How does a binder grip a surface where greasy side chains, charged groups and exposed backbone lie side by side? This site on a bacterial metallo-beta-lactamase domain-containing protein spans strands, loops and a helical stretch, and any polar group buried there must give up its water. The binder is a nanobody, with binding loops CDR1, CDR2 and CDR3.

Target: MLRLERWTEPLAESNCYLLGEAGRAVVIDPNDPRGPLERLEALGWTPERILLTHEHCDHMAGLEALRNRWPGVRVAATAACSAGLGDTRLNMTRRMEVYLAFRGKPGVSYPPFVCRPADETYEHAWEYVWRGHRLRAVALPGHTPGSAGIFLDGDTFFSGDYLIPGEEVILRLPGGSETDYRAVTEPILRGLPPGLRICPGHGEPYILTGKE

Starting nanobody: QVQLVESGGGLVQAGGSLRLSCAASGLIFDYYSMAWFRRAPGKEREFVAAINNVLEKPYYADSVKGRFTISRDHAKNTVSLQMNSLRPEDTAVYYCAAGLSANIAELRRPENLDYWGQGTRVTVSA

A model of the two together, with the target as the first chain:
């Protein structure tokens, strides 16, 4: 039976999602070098795939730790996300201390870092069947150039930094684009069907309603 | 320039089968939900089938469910409608349409589709 686990990183309050079945896992947004790894070990789960919703460090800071622990794991991301992993401006590591201070957590040291590129990249859409479960990723640029949404089995959507309850989308950070968001991403997000389970990059999962 | 071009229409006897195809160009196919609508003589356009852009789930009007199958081919940028067990009341001009919504309630309404083909005629004789 497929299990969904969420691990929330305490500084940025970002979410990592772990999909587990039969001792194997898919990881979405390994957000910390320790938490997701320790959770996977406690569950006895071996990750086979890592998927990224976008290139910001609070959603991928554990990427290299998981790769080092499980060298067989494969990473998929948009081409733009993959490129942004290696750029401290685009991945926000350079500005993370300022961001945390703005969020009421001043004085935290956050040295900039980069990650290796993804093992697989896509431009618009990517599809993978994992143990009979369908994963479909769709590029949704706006928040970052490399942003994507990930659908699981047609009933669950990992939205990254879109559709966060009580939060407006942030489009002003390095690489962000209101033009990309308005042209394609916003219409797609507005068109999502009611009943879909939204698993955002921050905050609690919820069921999408038809209310405006 | 976005173009949707339908093909595969024709004359067929009741109980027969026909396969419609719609070739899409000038758009990023992976972002669009695809739909088929039809217009019988003297009637308004009615929804037939859709396949949404992000979930790839098919949806059908009750009148065609079990008889028609929508599918899409991302490599060829085509959406197809396999029509089996055809009836005279299926006689219509069939239109391919594209829109960015994944919500079936929106896809069933013609005003929410951004692009339309010119249509292909299907005639089902008794």
């Amino acid at each position: 039976m497929l299990r969904l686990e969420r691990w929330t990183e305490p500084l940025a309050e970002s979410n990592c999602y772990l999909l587990g079945e039969a001792g194997r896992a898919v990881v979405i947004d390994p957000n910390d070098p320790r938490g997701p790894l320790e959770r996977l070990e406690a569950l006895g789960w071996t990750p086979e795939r890592i998927l990224l919703t976008h290139e910001h460090c609070d959603h991928m800071a554990g990427l290299e730790a998981l790769r080092n622990r499980w060298p067989g794991v494969r990473v998929a991301a948009t081409a733009a996300c993959s490129a942004g992993l290696g750029d401290t401006r685009l991945n926000m590591t350079r500005r993370m201390e300022v961001y945390l201070a703005f969020r009421g957590k001043p004085g935290v040291s956050y040295p900039p870092f980069v990650c290796r590129p993804a093992d697989e990249t896509y431009e618009h859409a990517w599809e993978y069947v994992w143990r009979g479960h369908r994963l479909r990723a769709v590029a949704l640029p706006g928040h970052t150039p490399g942003s994507a949404g990930i659908f699981l089995d047609g009933d669950t959507f990992f939205s990254g930094d879109y559709l966060i309850p009580g939060e407006e989308v942030i489009l002003r950070l390095p690489g962000g684009s209101e033009t990309d968001y308005r042209a394609v991403t916003e219409p797609i997000l507005r068109g999502l069907p009611p009943g879909l389970r939204i698993c955002p990059g921050h905050g609690e999962p919820y069921i999408l309603t038809g209310k405006e | 320039q976005v173009q949707l071009v339908e093909s595969g229409g024709g004359l067929v006897q009741a109980g027969g089968s026909l396969r419609l195809s719609c070739a899409a160009s000038g758009l990023i196919f992976d972002y669009y939900s695809m739909a088929w609508f039809r217009r019988a003589p003297g009637k308004e356009r009615e929804f037939v089938a859709a396949i949404n852009n992000v979930l790839e789930k098919p949806y059908y009007a009750d009148s065609v469910k079990g008889r028609f199958t929508i599918s899409r081919d991302h490599a060829k940028n085509t959406v197809s409608l396999q029509m089996n067990s055809l009836r005279p009341e299926d006689t219509a001009v069939y239109y391919c349409a594209a829109g960015l919504s994944a919500n079936i309630a929106e896809l069933r309404r013609p005003e929410n589709l951004d692009y339309w083909g010119q249509g292909t005629r299907v005639t089902v004789s008794a």

All structures and outcomes here are computed, so each verdict rests on a prediction and not on an assay. Numbering is sequential along each chain and follows no antibody scheme. Each mutant is made from the current lead, the best design so far, and compared with it.

## Mutant 1: E56L

What happens when E56L replaces an acid in CDR2 with leucine?

Prediction: The change is predicted to boost binding, and this mutant becomes the current lead. The glutamate lies against target R134 and R136, forming a salt bridge with the latter, whereas leucine only grazes these two and E127. Binder D30 also loses contact with target H124, and binder L55 its backbone hydrogen bond to target R134. These losses do not explain the gain, though leucine may be cheaper to strip of water.

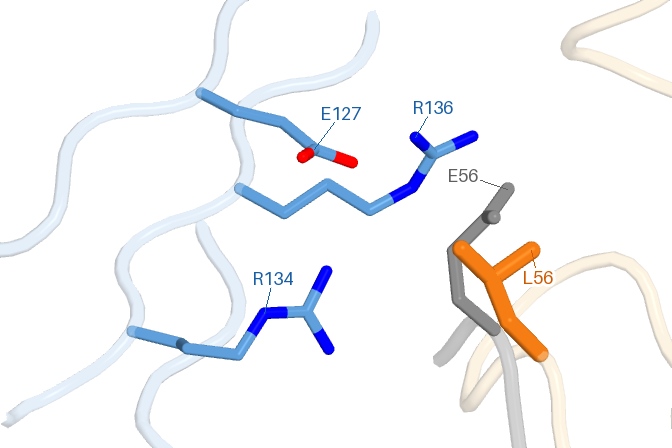
E56L beside target E127, R134 and R136, with the old side chain gray, the new one orange and target residues blue. In every panel, a dashed line is a polar contact in that particular model; a bond that most other predictions lack is treated as absent in the text.

## Mutant 2: Y31N

How does Y31N, a small amide in place of a CDR1 ring, fare?

Prediction: Predicted affinity falls sharply. The tyrosine rests on target V138, A139, V184 and I188 and hydrogen-bonds to the A139 backbone. With asparagine, the nanobody cannot be placed reliably, probably because a short polar group cannot cover this hydrophobic patch.

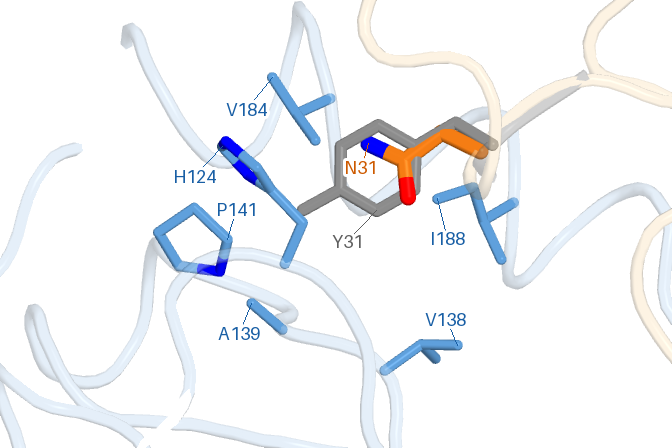
Y31N among target H124, V138, A139, P141, V184 and I188.

## Mutant 3: D30Y

What does D30Y do by making a CDR1 acid aromatic?

Prediction: This mutant is predicted to bind far worse. The aspartate touches target A125, and its backbone hydrogen-bonds to target R136. No trustworthy arrangement emerges with tyrosine, whose bulk may disturb the way this loop sits.

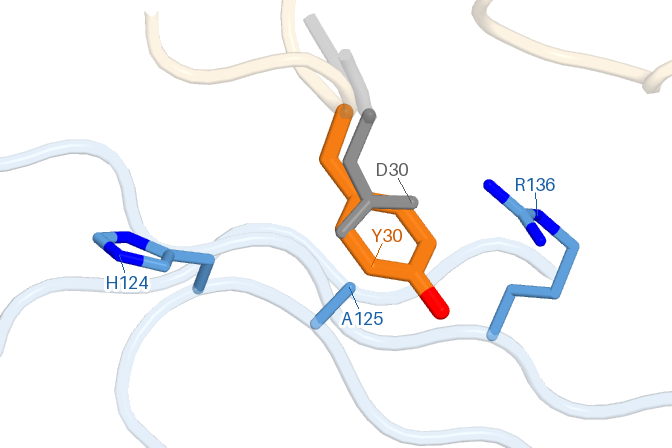
D30Y near target H124, A125 and R136.

## Mutant 4: A102L

What follows when A102L enlarges a CDR3 alanine?

Prediction: The change is predicted to diminish binding greatly. The alanine makes a backbone-to-backbone hydrogen bond with target G191, while the mutant has no dependable position on the target. Such a bond brings the two chains close, perhaps leaving too little room for leucine.

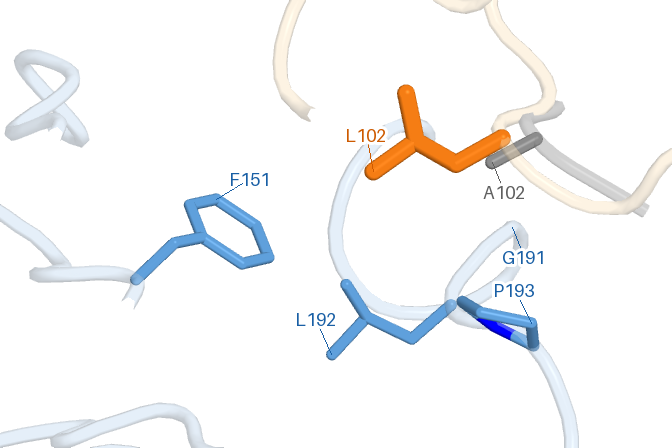
A102L with target F151, G191, L192 and P193.

## Mutant 5: V54Y

How does CDR2 respond to the ring introduced by V54Y?

Prediction: Predicted affinity falls. Valine sits against target F151. Tyrosine could in principle stack on that ring, but the mutant's placement is uncertain, which suggests that the spot suits a compact side chain.

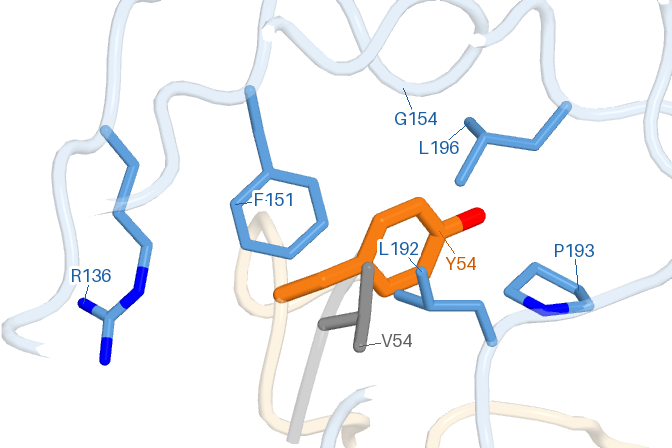
V54Y amid target R136, F151, G154, L192, P193 and L196.

## Mutant 6: A102Y

What is the effect of an aromatic residue in CDR3, through A102Y?

Prediction: Much weaker binding is predicted. Where alanine allows a main-chain hydrogen bond to target G191, tyrosine leaves the complex without a convincing geometry. As with leucine, size is a plausible cause.

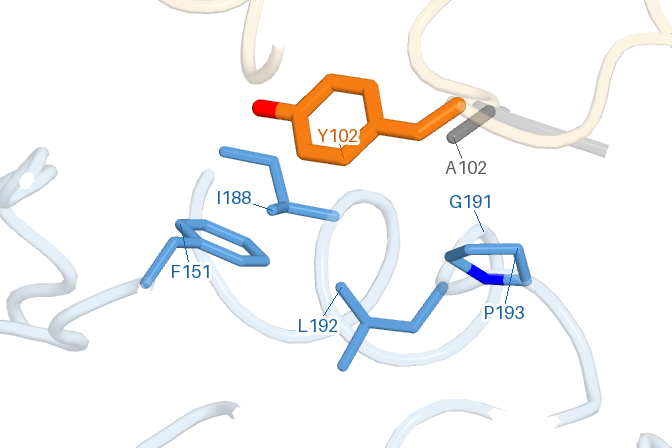
A102Y with target F151, I188, G191, L192 and P193.

## Mutant 7: Y31M

What comes of Y31M, which puts a flexible, nonpolar chain in CDR1?

Prediction: Predicted affinity drops steeply. Methionine lacks both the ring that covers target V138, A139, V184 and I188 and a hydroxyl for bonding to the A139 backbone, and no reliable complex results. Hydrophobicity alone seems insufficient here.

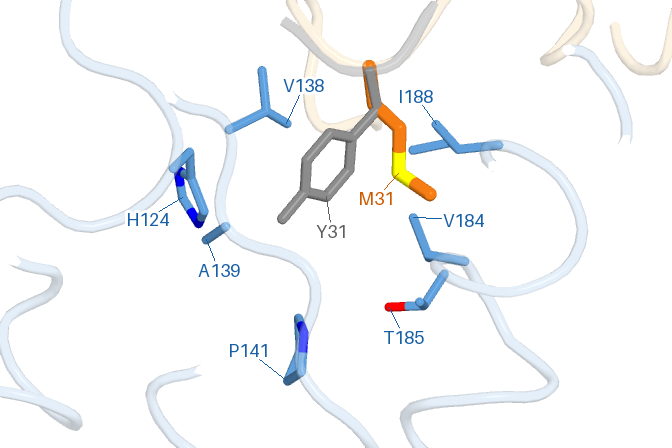
Y31M laid onto the earlier design's pose, near target H124, V138, A139, V184 and I188.

## Mutant 8: N103I

How does N103I, exchanging a CDR3 amide for a branched hydrocarbon, turn out?

Prediction: The mutant is predicted to bind worse. The asparagine's backbone hydrogen-bonds to that of target G191; isoleucine still touches G191 but loses the bond. Branching next to the main chain may shift the loop, illustrating how a side chain can matter to a bond it does not itself make.

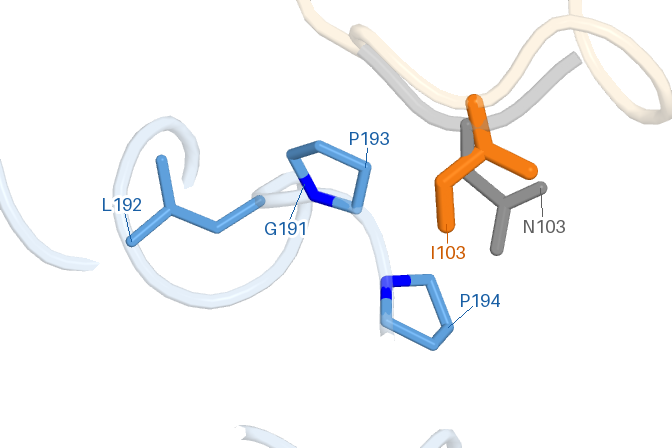
N103I alongside target G191, L192, P193 and P194.

## Mutant 9: I28Q

What happens when I28Q makes a CDR1 position polar?

Prediction: The change is predicted to diminish binding. Isoleucine leans on target H124, and glutamine keeps that contact while adding a hydrogen bond to it. The new bond may simply replace bonds to water, earning too little to offset the lost nonpolar surface.

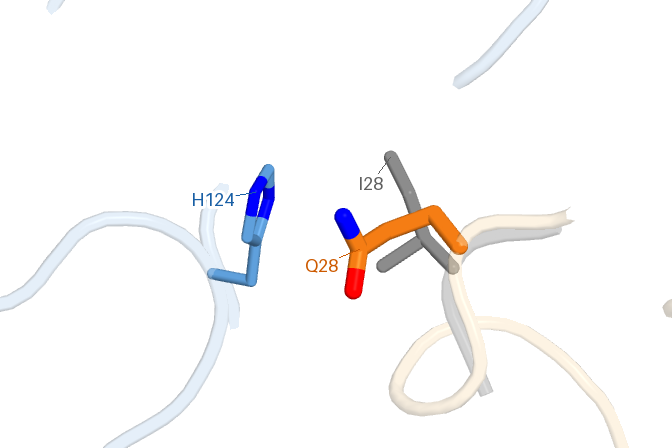
I28Q next to target H124.

## Mutant 10: A102N

Where does A102N, a modest polar side chain in CDR3, leave the design?

Prediction: It is predicted to bind far worse. Alanine's backbone link to target G191 gives way to an ill-defined complex. Aliphatic, aromatic and polar replacements all behave this way, pointing to what they share: each is larger than alanine.

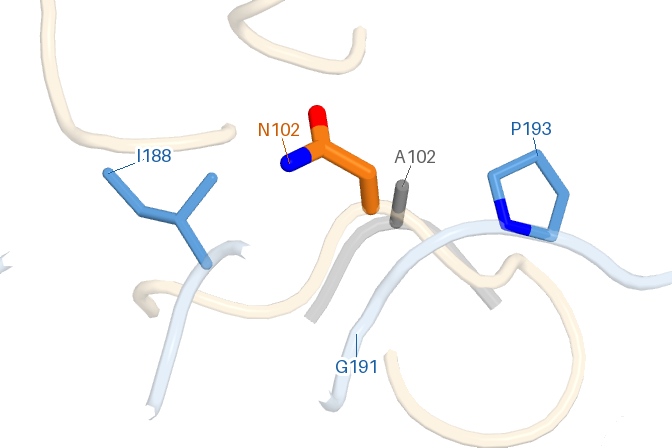
A102N near target I188, G191 and P193.

## Mutant 11: I28S

What results from shortening a CDR1 side chain with I28S?

Prediction: Predicted affinity falls a long way. Isoleucine supplies a contact with target H124, and with serine the nanobody finds no clear seat. Serine probably offers too little surface to lie against the histidine ring, which glutamine can still reach.

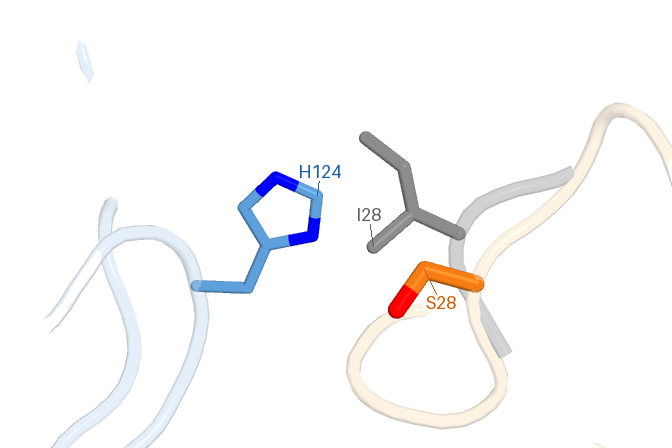
I28S beside target H124.

## Mutant 12: N52S

What results from shortening a CDR2 side chain with N52S?

Prediction: Predicted affinity rises, making E56L+N52S the current lead. Neither asparagine nor serine touches the target consistently, so direct contacts do not account for this. Serine might help CDR2 adopt a shape that presents its neighbours well.

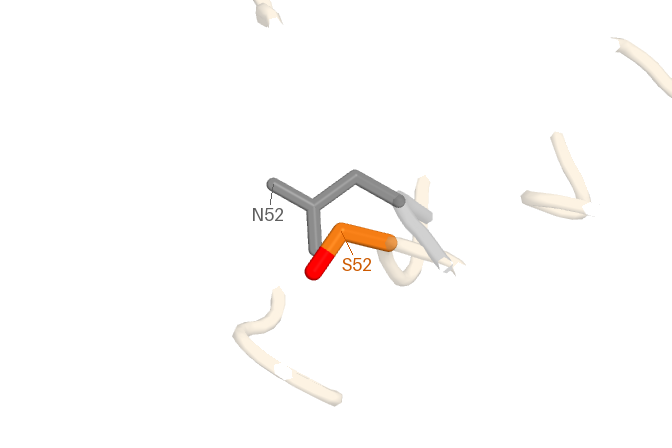
N52S, with no target residue close enough to be drawn.

## Mutant 13: V54I

What difference does one extra carbon in CDR2 make, in V54I?

Prediction: The change is predicted to diminish binding. Isoleucine retains valine's contacts with target V138 and F151 and also reaches I188, but the backbone hydrogen bond to target R136 disappears. Together with V54Y, this suggests that added bulk pushes the loop out of position.

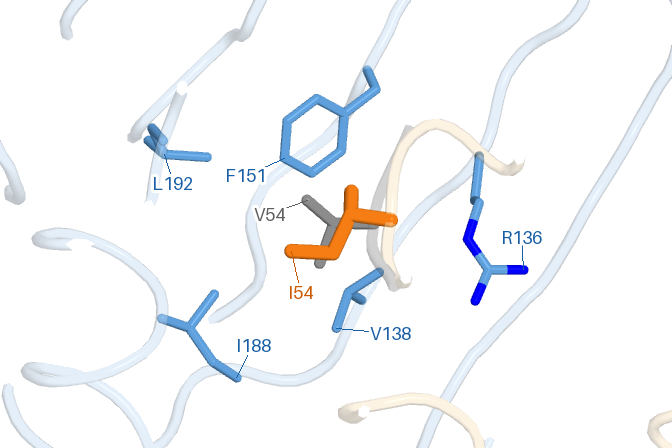
V54I among target R136, V138, F151, I188 and L192.

## Mutant 14: L56W

How does L56W, placing a broad indole in CDR2, compare?

Prediction: This mutant is predicted to bind worse. Leucine in the current lead contacts target R136, while tryptophan spreads across E127, R134 and R136. Meanwhile binder D30 loses its backbone hydrogen bond to target R136, so covering more of this charged patch may come at the expense of CDR1.

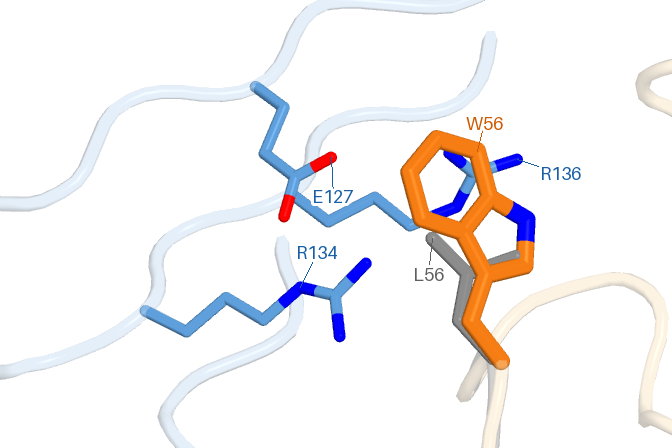
L56W beside target E127, R134 and R136.

## Mutant 15: A102Y

What does A102Y do now that the current lead carries N52S?

Prediction: Predicted affinity again falls sharply. This time the complex can be modelled: tyrosine keeps the backbone bond to target G191 and meets I188 and L192, and binder N53 gains a hydrogen bond to target R136. However, binder V54 parts from target V138, and binder L55 from target P193. Making room for the ring in CDR3 appears to loosen the packing of CDR2.

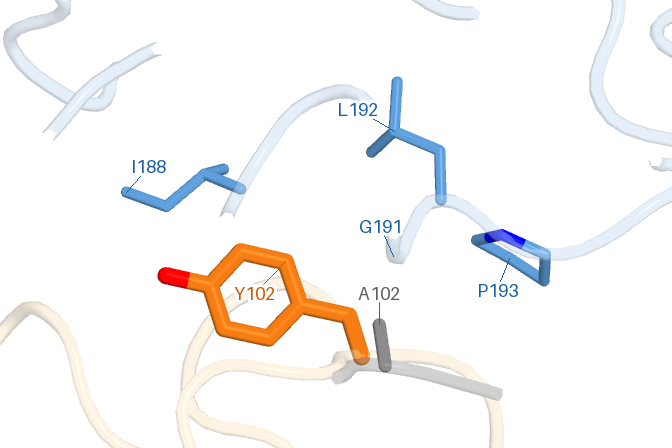
A102Y with target I188, G191, L192 and P193.

## Mutant 16: E106R

What follows when E106R reverses a charge in CDR3?

Prediction: The mutant is predicted to bind better, and E56L+N52S+E106R becomes the current lead. Neither side chain has a persistent partner on the target, leaving the gain unexplained by contacts. Longer-range electrostatics or an altered loop shape could contribute.

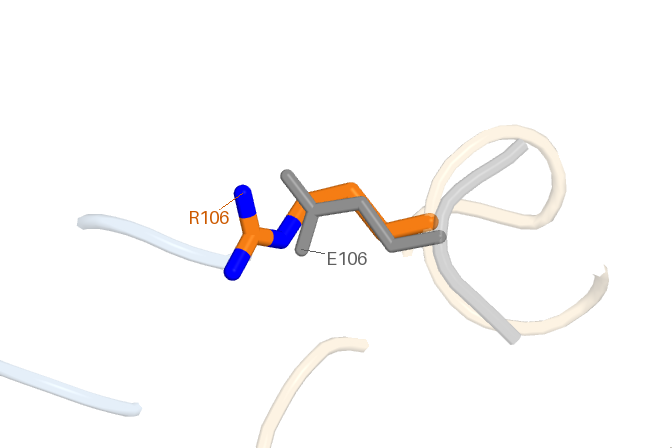
E106R, with no target residue near enough to show.

## Mutant 17: L55V

What difference does one carbon fewer in CDR2 make, in L55V?

Prediction: The change is predicted to diminish binding greatly. Leucine spans target F151, G154 and P193, whereas valine reaches only G154. Binder V54 also loses target V138, and binder K57 loses both its contact with target G154 and its hydrogen bond to that backbone. Leucine's reach seems to steady this whole stretch of the loop.

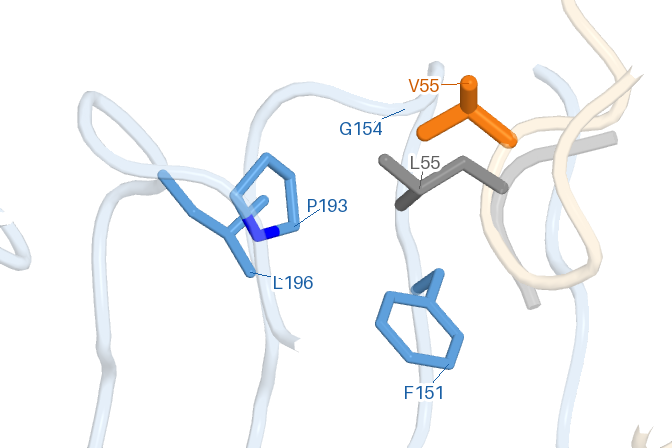
L55V near target F151, G154, P193 and L196.

## Mutant 18: I28E

How does the design respond when I28E adds an acid to CDR1?

Prediction: Predicted affinity falls. Like glutamine, glutamate preserves the contact with target H124 and adds a hydrogen bond, but here binder K57 also loses its bond to the backbone of target G154. Again, a polar bond to this histidine appears to be worth less than isoleucine's nonpolar contact.

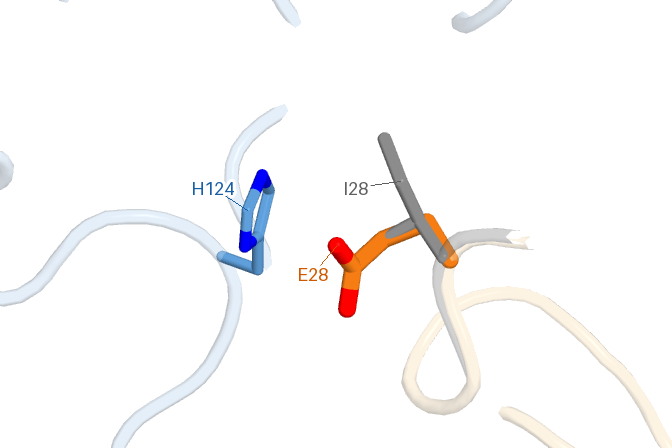
I28E next to target H124.

## The final design

Which design comes out best? E56L+N52S+E106R is predicted to bind far better than the starting nanobody, although confidence in its modelled interface is only moderate.

Final nanobody: QVQLVESGGGLVQAGGSLRLSCAASGLIFDYYSMAWFRRAPGKEREFVAAISNVLLKPYYADSVKGRFTISRDHAKNTVSLQMNSLRPEDTAVYYCAAGLSANIARLRRPENLDYWGQGTRVTVSA

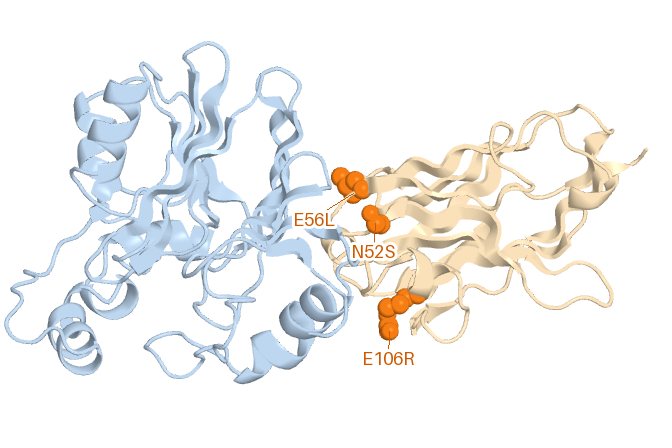
The final complex, with the target pale blue, the binder pale orange and the side chains from E56L+N52S+E106R as orange spheres.

What does this target want from a binder? The predictions favor well-fitted hydrophobic side chains, held in place by hydrogen bonds that involve backbone. In the binder's CDR1, that means tyrosine at 31 to cover target V138, V184 and I188 and bond to A139, isoleucine at 28 against target H124, and aspartate over tyrosine at 30. In CDR2, they favor a compact valine at 54 and the longer leucine at 55 around target F151, with leucine at 56 preferred to glutamate or tryptophan beside target R136. In CDR3, a small alanine at 102 and asparagine at 103 let the binder's main chain bond to target G191. Serine at binder position 52 and arginine at 106 are favored too, without steady target contacts.

The predictions argue against enlarging binder positions 54 or 102, shortening 55, removing the ring at 31, making 28 polar or putting isoleucine at 103. They also caution against judging a change by the contacts it adds, since several mutants touch more of the target locally, lose a hydrogen bond or packing elsewhere, and are predicted to bind worse.